A nanobody against a Burkholderiales ATPase with chaperone activity

The surface that this nanobody covers on its target, an ATPase with chaperone activity from Burkholderiales, is made of helices and an adjoining loop. The helices display leucines and a phenylalanine bordered by charged side chains, while the proline-rich loop offers both nonpolar surface and exposed backbone.

The target sequence is: MADSQIDVPPSFVALYLPPGRLKPTLPREALIARHEFCEDLANLLVETARETIFRLGIAEIDVLERCERGLHLGDPPPVSREEGRWVVRRLAELMGWEDPGPLPVGGRTDEAAAGDLPRTPG

The starting nanobody is: EVQLVESGGGLVQPGGSLTLSCAASGSIAGALLAAWYRQAPGKKRELVAGILRGGSLDYADSVKGRFTISRDNAKNSVYLQMNSLRAEDTAVYYCAVYFIFGDAPEHWGQGTLVTVSS

Predicted complex (target, then binder):
């Protein structure tokens, strides 16, 4: 099972590959580490997705949307918008659900970089 | 309603080491992510290190090889081992845990100050 973690899928490499470029914007080791993080995150969400379907009876796409919104909590969030979409597409694949598709065109904004700083409690 | 309390900050010379601790008032075993953030005066808060429930790690480039995050779910604690400290590591360090969903999906500590004097 670890062999798939060593080879970064083209879908993940594409997140760090500017249009018209042949080389990712991250070194290979960093790319591997980010992919491992996102893959683990998708796998951890399997149980959440299963419970949400069972408890709420909502559509699979609505579960995926809830997971995606949850991934952007934090300031800054632990993943980019592009990574978050990748995670939920991978989650759909793991669950055997229909692929929700790529991020909408023109909506590629890193909300983590633009978000308000959390106020220090107390 | 988990409360987080950081400790272990202080004044240290460049090249020195510190261990930060984050004690939770309740279980963090269900937290999807545990993380350390820092904020230096006049700078935006940045993610320093994160550890998923499954053990996968994320580090800021500036701390790779020098800092190590860990979590001990049985003790409801998160740790940050900081080695080879530099002046630019001076900041208030915050512990955070994320459950992702629910009414209170993220929890933050009050912060602990680390000063690295040259």
């Amino acid at each position: 099972m670890a062999d798939s973690q060593i080879d970064v899928p083209p879908s993940f490499v594409a997140l760090y590959l500017p249009p018209g470029r042949l080389k990712p914007t991250l070194p290979r080791e960093a790319l591997i580490a980010r992919h491992e993080f996102c893959e683990d995150l998708a796998n951890l969400l399997v149980e959440t997705a299963r419970e949400t379907i069972f408890r709420l009876g909502i559509a699979e796409i609505d579960v995926l949307e809830r997971c995606e919104r949850g991934l952007h909590l934090g300031d800054p969030p632990p993943v980019s918008r592009e990574e978050g979409r990748w995670v939920v597409r991978r989650l759909a694949e793991l669950m055997g659900w229909e692929d929700p598709g790529p991020l909408p065109v023109g909506g590629r904004t890193d909300e983590a970089a633009a978000g308000d700083l959390p106020r220090t409690p107390g | 309603e988990v409360q987080l309390v950081e400790s272990g900050g202080g004044l240290v010379q460049p090249g020195g080491s510190l261990t930060l601790s984050c004690a939770a008032s309740g279980s963090i075993a269900g937290a999807l992510l545990a993380a350390w953030y820092r904020q230096a005066p006049g700078k935006k808060r940045e993610l320093v290190a994160g550890i998923l429930r499954g053990g996968s790690l994320d580090y800021a480039d500036s701390v790779k090889g020098r800092f190590t995050i860990s979590r001990d779910n049985a003790k409801n604690s998160v740790y940050l081992q900081m080695n080879s400290l530099r002046a630019e590591d001076t900041a208030v360090y915050y512990c955070a845990v994320y459950f992702i969903f629910g009414d209170a999906p993220e929890h933050w500590g009050q912060g602990t100050l680390v000063t690295v004097s040259s």

Residues are numbered sequentially along each chain, without an antibody numbering scheme. Structures and outcomes alike are computed, not measured, so every statement about binding is a prediction from a modeled interface.

In the starting design, L32 and L33 of CDR1 and L52, R53 and S56 of CDR2 cover the helix bearing target F37, D40, L41 and L44, and binder D58 forms a salt bridge with target R34. CDR3 reaches from target T48 and C67 to target L73 and G74 in the loop. Framework residues Y37 and L47 meet target P76 and P78, respectively. Each variant is made from the best design so far and compared with it.

The change Y98->T in CDR3 ranks worse. The tyrosine lies against target L73 and G74, whereas threonine only grazes target G70, and binder P105 also loses its contact with L73. Framework R45 gains a salt bridge and a backbone hydrogen bond with target D75, but these apparently cannot make up for the loss of a broad ring against the loop.

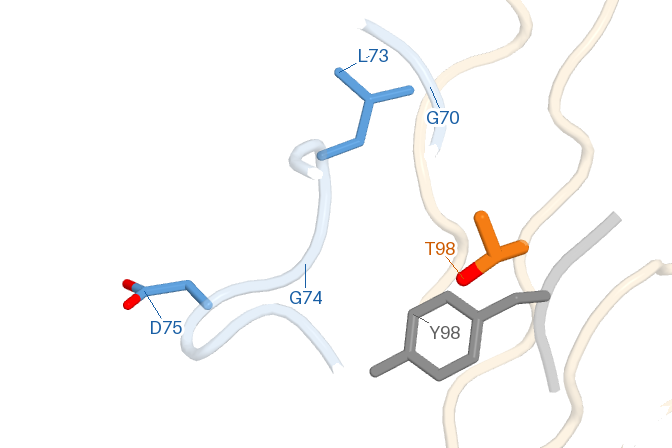
Y98->T is shown near target G70, L73, G74 and D75, with the old side chain gray, the new one orange and target residues blue. These views use one predicted model apiece and draw its polar contacts as dashes; the text counts only contacts that most of the models share.

With R53->W in CDR2, predicted binding is greatly reduced. Arginine rests against target L44, which tryptophan scarcely reaches despite its larger nonpolar surface. A rigid indole may fit poorly where a flexible chain can adjust, although this small difference in contact does not explain so large a penalty.

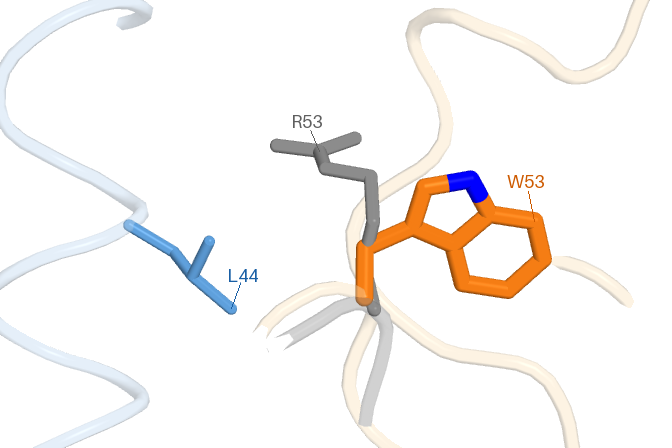
R53->W is shown beside target L44.

In CDR3, F101->L is predicted to impair binding. Phenylalanine spans target T48, R66 and C67, while leucine settles against target L71 instead. Other contacts disappear too: binder L32 with target L41, binder P105 with target L73, and the hydrogen bond from binder E106 to the backbone of target G74. In this setting, the smaller side chain seems to alter how CDR3 sits.

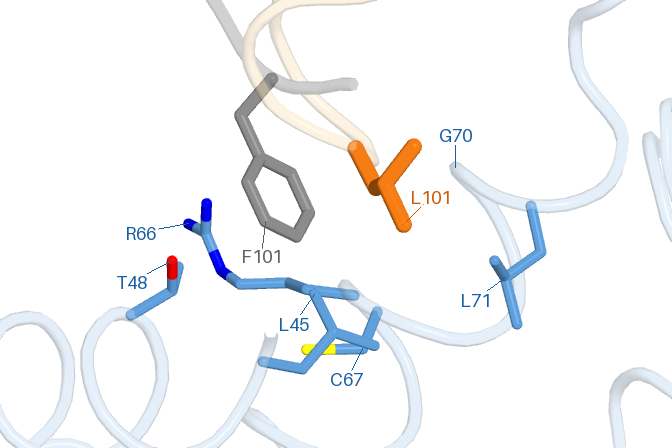
F101->L is shown among target L45, T48, R66, C67, G70 and L71.

The change S56->T in CDR2 ranks better and is carried forward. Threonine keeps the hydrogen bond to target D40 and the contacts with target F37 and D40, and it also reaches target E36. The pose shifts, and framework R45 gains a salt bridge and a backbone hydrogen bond with target D75. The added methyl group plausibly extends the packing while preserving the hydroxyl, though the new pose may contribute as well.

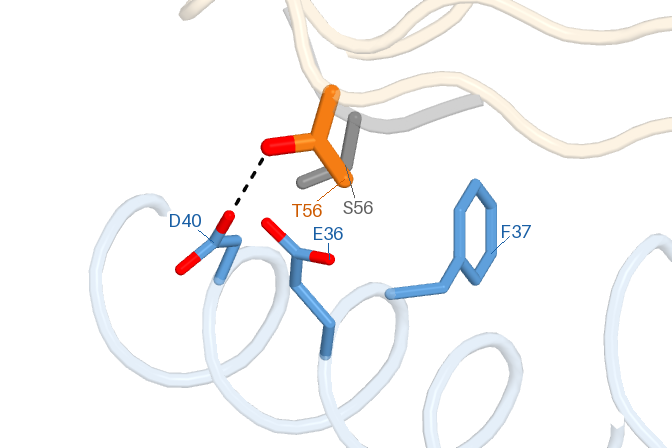
S56->T is shown with target E36, F37 and D40.

Together, T56->N in CDR2 and G102->D in CDR3 are expected to reduce affinity. Asparagine retains the hydrogen bond to target D40 but gives up target E36. Glycine only brushes target L73, and the aspartate replacing it finds no lasting partner. Binder R53 gains a hydrogen bond to the backbone of target L44, and binder Y98 gains contact with L73. The cost could lie in poorer packing at 56 or in added charge and lost flexibility at 102.

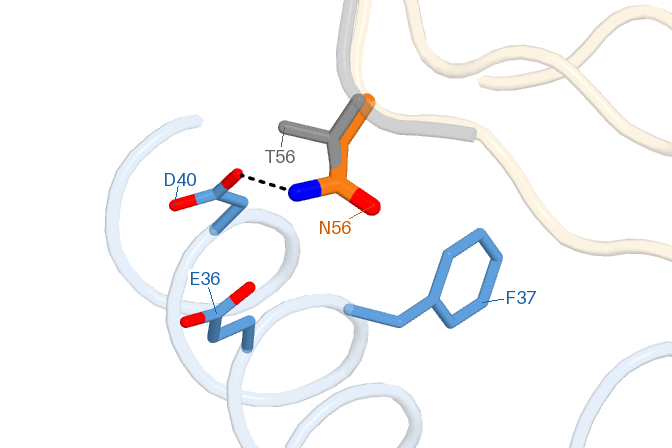
T56->N is shown with target E36, F37 and D40.

A variant combining L52->W in CDR2 with F101->D in CDR3 ranks far worse. It yields no reliable pose, so its contacts cannot be described. Beforehand, binder L52 nestles among target F37, D40, L41 and L44, and binder F101 covers target T48, R66 and C67. Crowding at the first site and a charge replacing a ring at the second are both plausible causes.

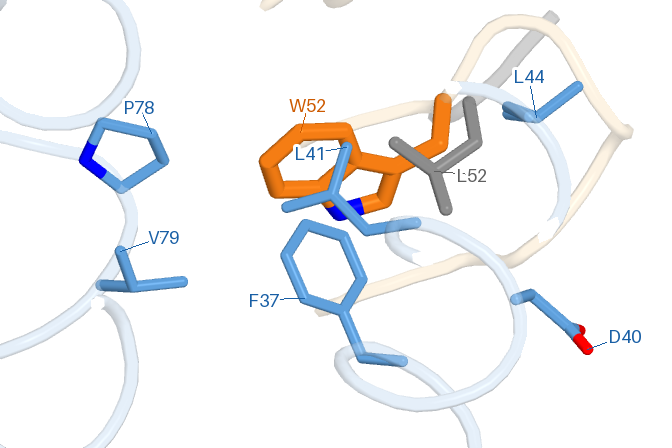
L52->W is laid onto the earlier design's pose, near target F37, D40, L41 and L44.

The change R53->H in CDR2 is predicted to destabilize the complex. Histidine touches target L44 just as arginine does, so the contacts offer no explanation. Taken with the tryptophan variant, the result suggests that a ring is a poor shape for this position.

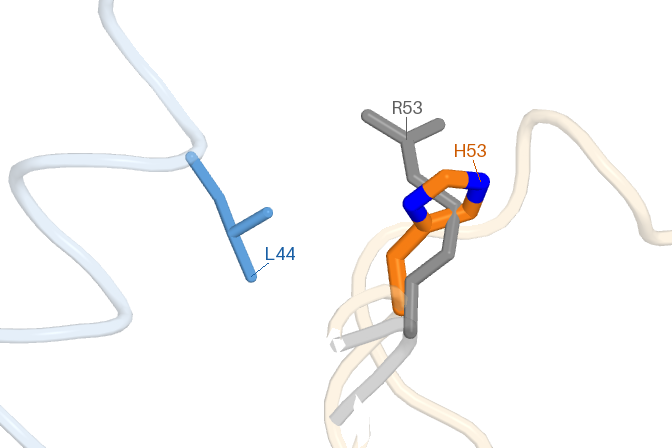
R53->H is shown beside target L44.

With T56->Y in CDR2, affinity is expected to fall sharply. Threonine fits against target E36, F37 and D40 and hydrogen bonds to D40, but the tyrosine variant cannot be placed on the target with confidence. Tyrosine also has a hydroxyl, yet carries it much farther from the backbone, probably too far to serve the same purpose.

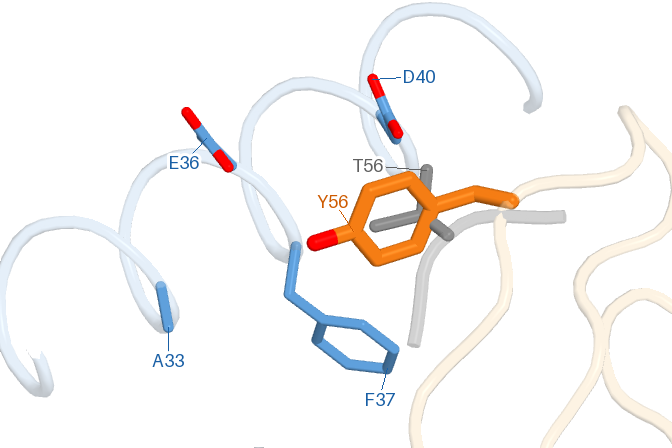
T56->Y is shown with target A33, E36, F37 and D40.

The paired CDR3 changes G102->L and D103->S leave predicted binding about the same and are not kept. Both original residues merely skim target L73, and neither replacement makes a persistent contact. This stretch of CDR3 appears to contribute little directly, and the added leucine finds no nonpolar surface to cover.

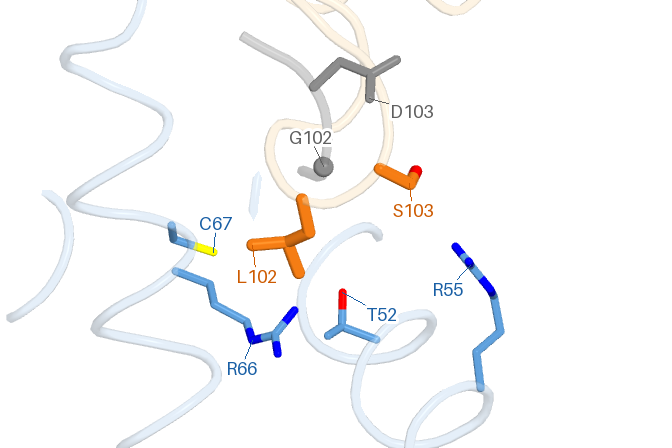
G102->L and D103->S are shown near target T52, R55, R66 and C67, with the old binder laid onto the new pose.

In CDR3, E106->Y is predicted to improve binding, and it joins T56 in the best design so far. The glutamate, although hydrogen bonded to target G74 in the starting design, has no stable contact in the T56 design. Tyrosine lies against target L73 and G74, the pose shifts, and binder F101 gains contact with target V63. A flat ring seems well suited to a leucine and the open backbone of a glycine.

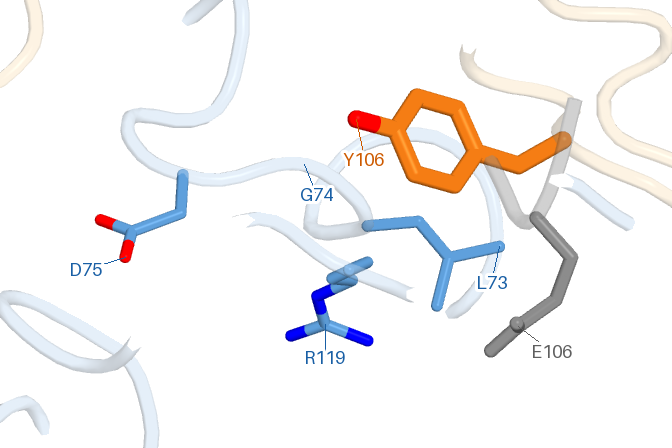
E106->Y is shown near target L73, G74, D75 and R119, with the old binder laid onto the new pose.

Making F101->L and Y106->F together in CDR3 is expected to enhance affinity, and both are carried forward. Phenylalanine at 106 keeps the contacts with target L73 and G74, so these do not require a hydroxyl. Leucine at 101 holds target T48, R66 and C67 but gives up target L45, A49, T52 and V63, which the ring reaches in the preceding design. Unlike the earlier leucine at 101, it stays on the original patch, perhaps because the surrounding design now differs. The contacts do not explain the gain, and neither change can be credited alone.

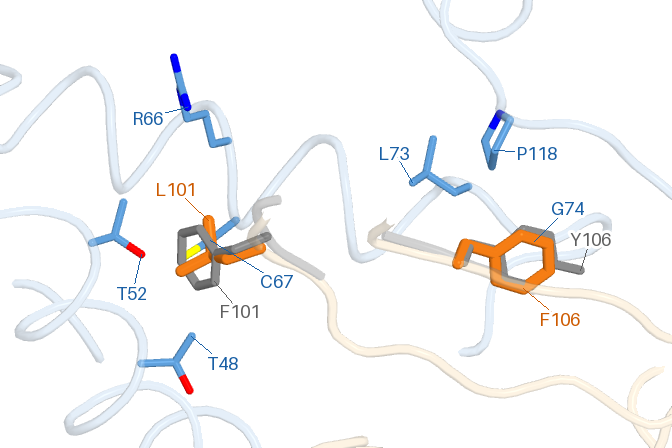
F101->L and Y106->F are shown with target T48, T52, R66, C67, L73 and G74.

The change L101->E in CDR3 ranks worse. Glutamate keeps target T48 but loses target R66 and C67, forming no salt bridge with the arginine. Binder Y98 trades its contacts with target G74 for hydrogen bonds to the backbone of target G70 and L71. Binder I100 gains target T48, and framework Y37 loses target D75. The site seems to prefer a nonpolar side chain despite the nearby positive charge.

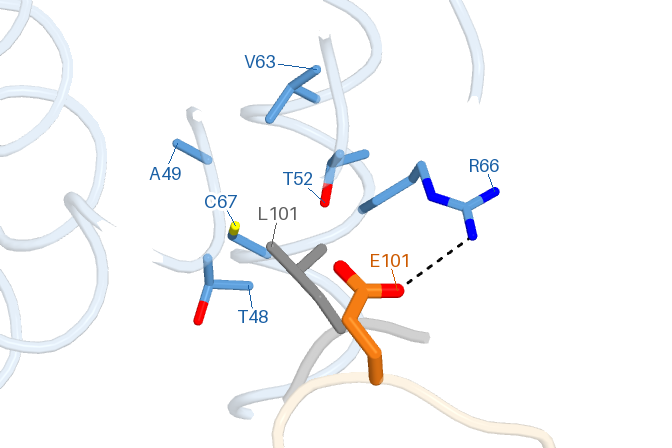
L101->E is shown among target T48, A49, T52, V63, R66 and C67.

After L32->V in CDR1, predicted binding is essentially unchanged, and leucine stays. Both side chains contact target L44 and L45, and in the variant binder R53 adds a hydrogen bond to the backbone of L44. The shorter aliphatic group appears sufficient to cover these leucines.

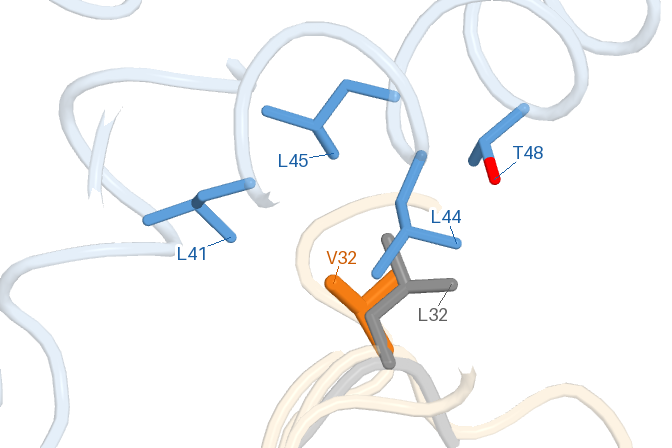
L32->V is shown with target L41, L44, L45 and T48.

The CDR2 change R53->S ranks about the same and is not adopted. Serine makes only glancing contact with target L44, against which arginine rests. Neither that contact nor the positive charge therefore seems essential. The penalties for tryptophan and histidine, though seen in earlier designs, more likely come from adding a ring than from removing arginine.

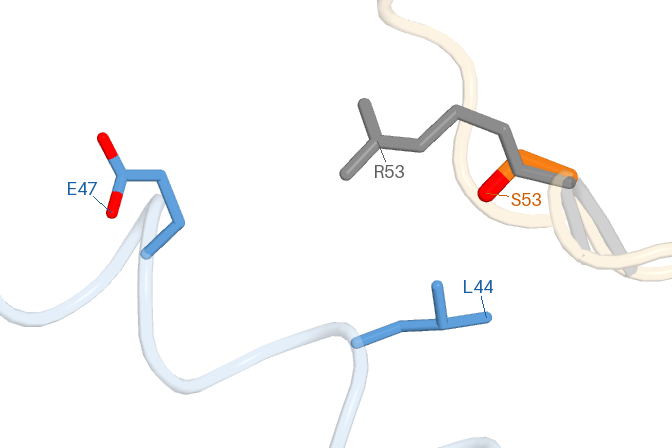
R53->S is shown near target L44 and E47.

Combining L52->F in CDR2 with P105->L in CDR3 is predicted to destabilize the complex severely. In the best design so far, binder L52 sits among target F37, D40, L41 and L44, and binder P105 touches target L73. No dependable arrangement emerges for the variant. A ring at 52 may crowd the helix, or losing proline may loosen CDR3, and the two effects cannot be separated.

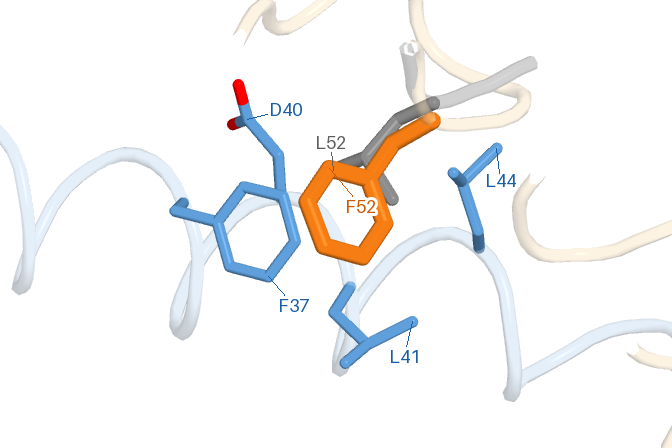
L52->F is laid onto the earlier design's pose, near target F37, D40, L41 and L44.

With L32->W in CDR1 and T56->Y in CDR2, predicted binding is reduced. Tryptophan leaves target L44 and L45 for target L41, L71, P78 and V79. Tyrosine still covers target E36, F37 and D40, but hydrogen bonds to E36 and the backbone of target A33 instead of D40. Binder R53, Y98 and I100 gain contacts, while Y98 loses its hydrogen bond to target G74 and binder L101 loses target C67. The large rings seem to make new contacts at the expense of better ones.

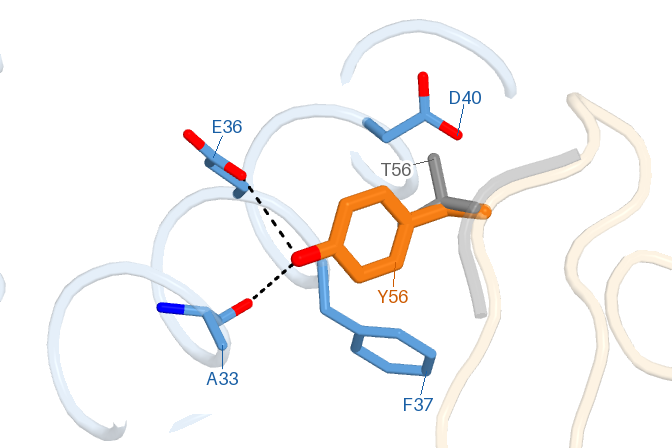
T56->Y is shown near target A33, E36, F37 and D40.

The change F106->E, which restores the starting residue in CDR3, is predicted to impair binding. The ring's contacts with target L73 and G74 vanish, and glutamate forms nothing steady in their place. Framework Y37 also loses target D75, and binder Y98 loses its hydrogen bond to the backbone of G74. This single change supports the value of a ring at 106, which may also help its neighbors stay against the loop.

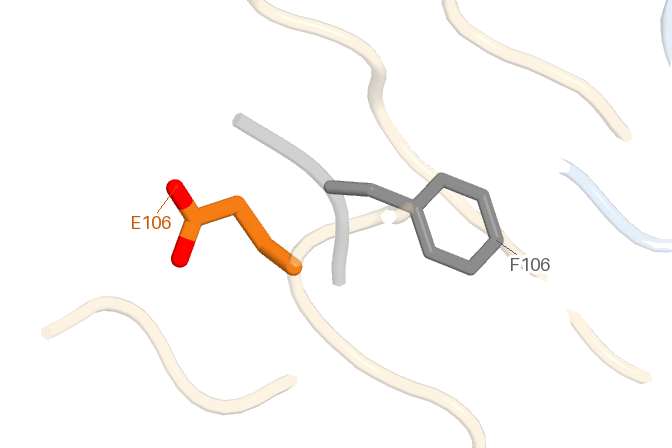
F106->E is shown with the old binder laid onto the new pose.

In CDR3, I100->V has no appreciable effect on predicted binding, so isoleucine is retained. Both residues contact target L45, C67, G70 and L71. Valine keeps the branched, nonpolar shape, and isoleucine's extra carbon appears to add little.

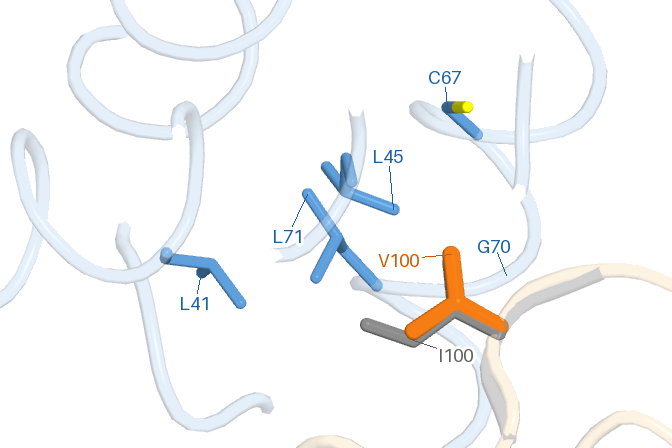
I100->V is shown among target L41, L45, C67, G70 and L71.

The best design overall carries S56->T, F101->L and E106->F. It ranks far better than the start, and its interface is modeled with confidence.

Its sequence is: EVQLVESGGGLVQPGGSLTLSCAASGSIAGALLAAWYRQAPGKKRELVAGILRGGTLDYADSVKGRFTISRDNAKNSVYLQMNSLRAEDTAVYYCAVYFILGDAPFHWGQGTLVTVSS

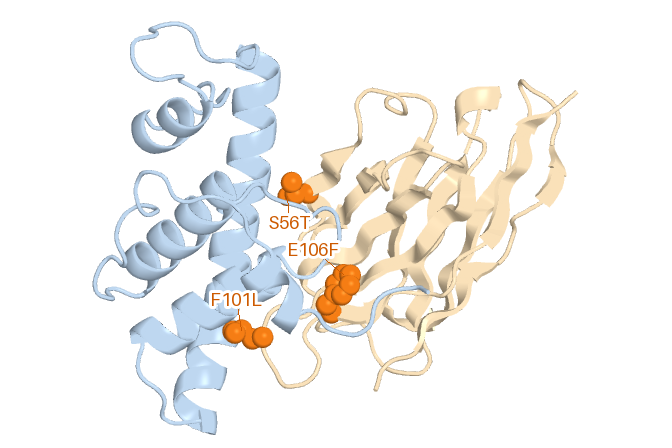
The whole final complex is shown with the target pale blue, the binder pale orange and the side chains that differ from the start as orange spheres.

Along the helix bearing target F37, the predictions favor compact side chains. Threonine is the best of the residues tried at binder position 56, where it combines close packing with a hydrogen bond to target D40. Position 32 accepts leucine or valine, and position 53 accepts arginine or serine. Leucine is the safest choice at 52, although its aromatic replacements appear only alongside other changes. Between the target's helices, the favored binder residues are nonpolar: isoleucine or valine at 100, and phenylalanine or leucine at 101, with leucine favored only in the company of T56 and F106.

Against the target loop, the predictions favor aromatic rings at binder positions 98 and 106. Framework Y37, R45 and L47 also cover this loop, and binder D58 pairs with target R34, though no variant tests these residues. Binder positions 102 and 103 seem to offer little to gain. The changes to avoid are rings at 53 or 56, acidic residues at 101 or 106, and shortening 98 to threonine. Added bulk is predicted to help where it extends an existing fit or lies against the loop, while the CDR2 side of the interface appears to have little room for it.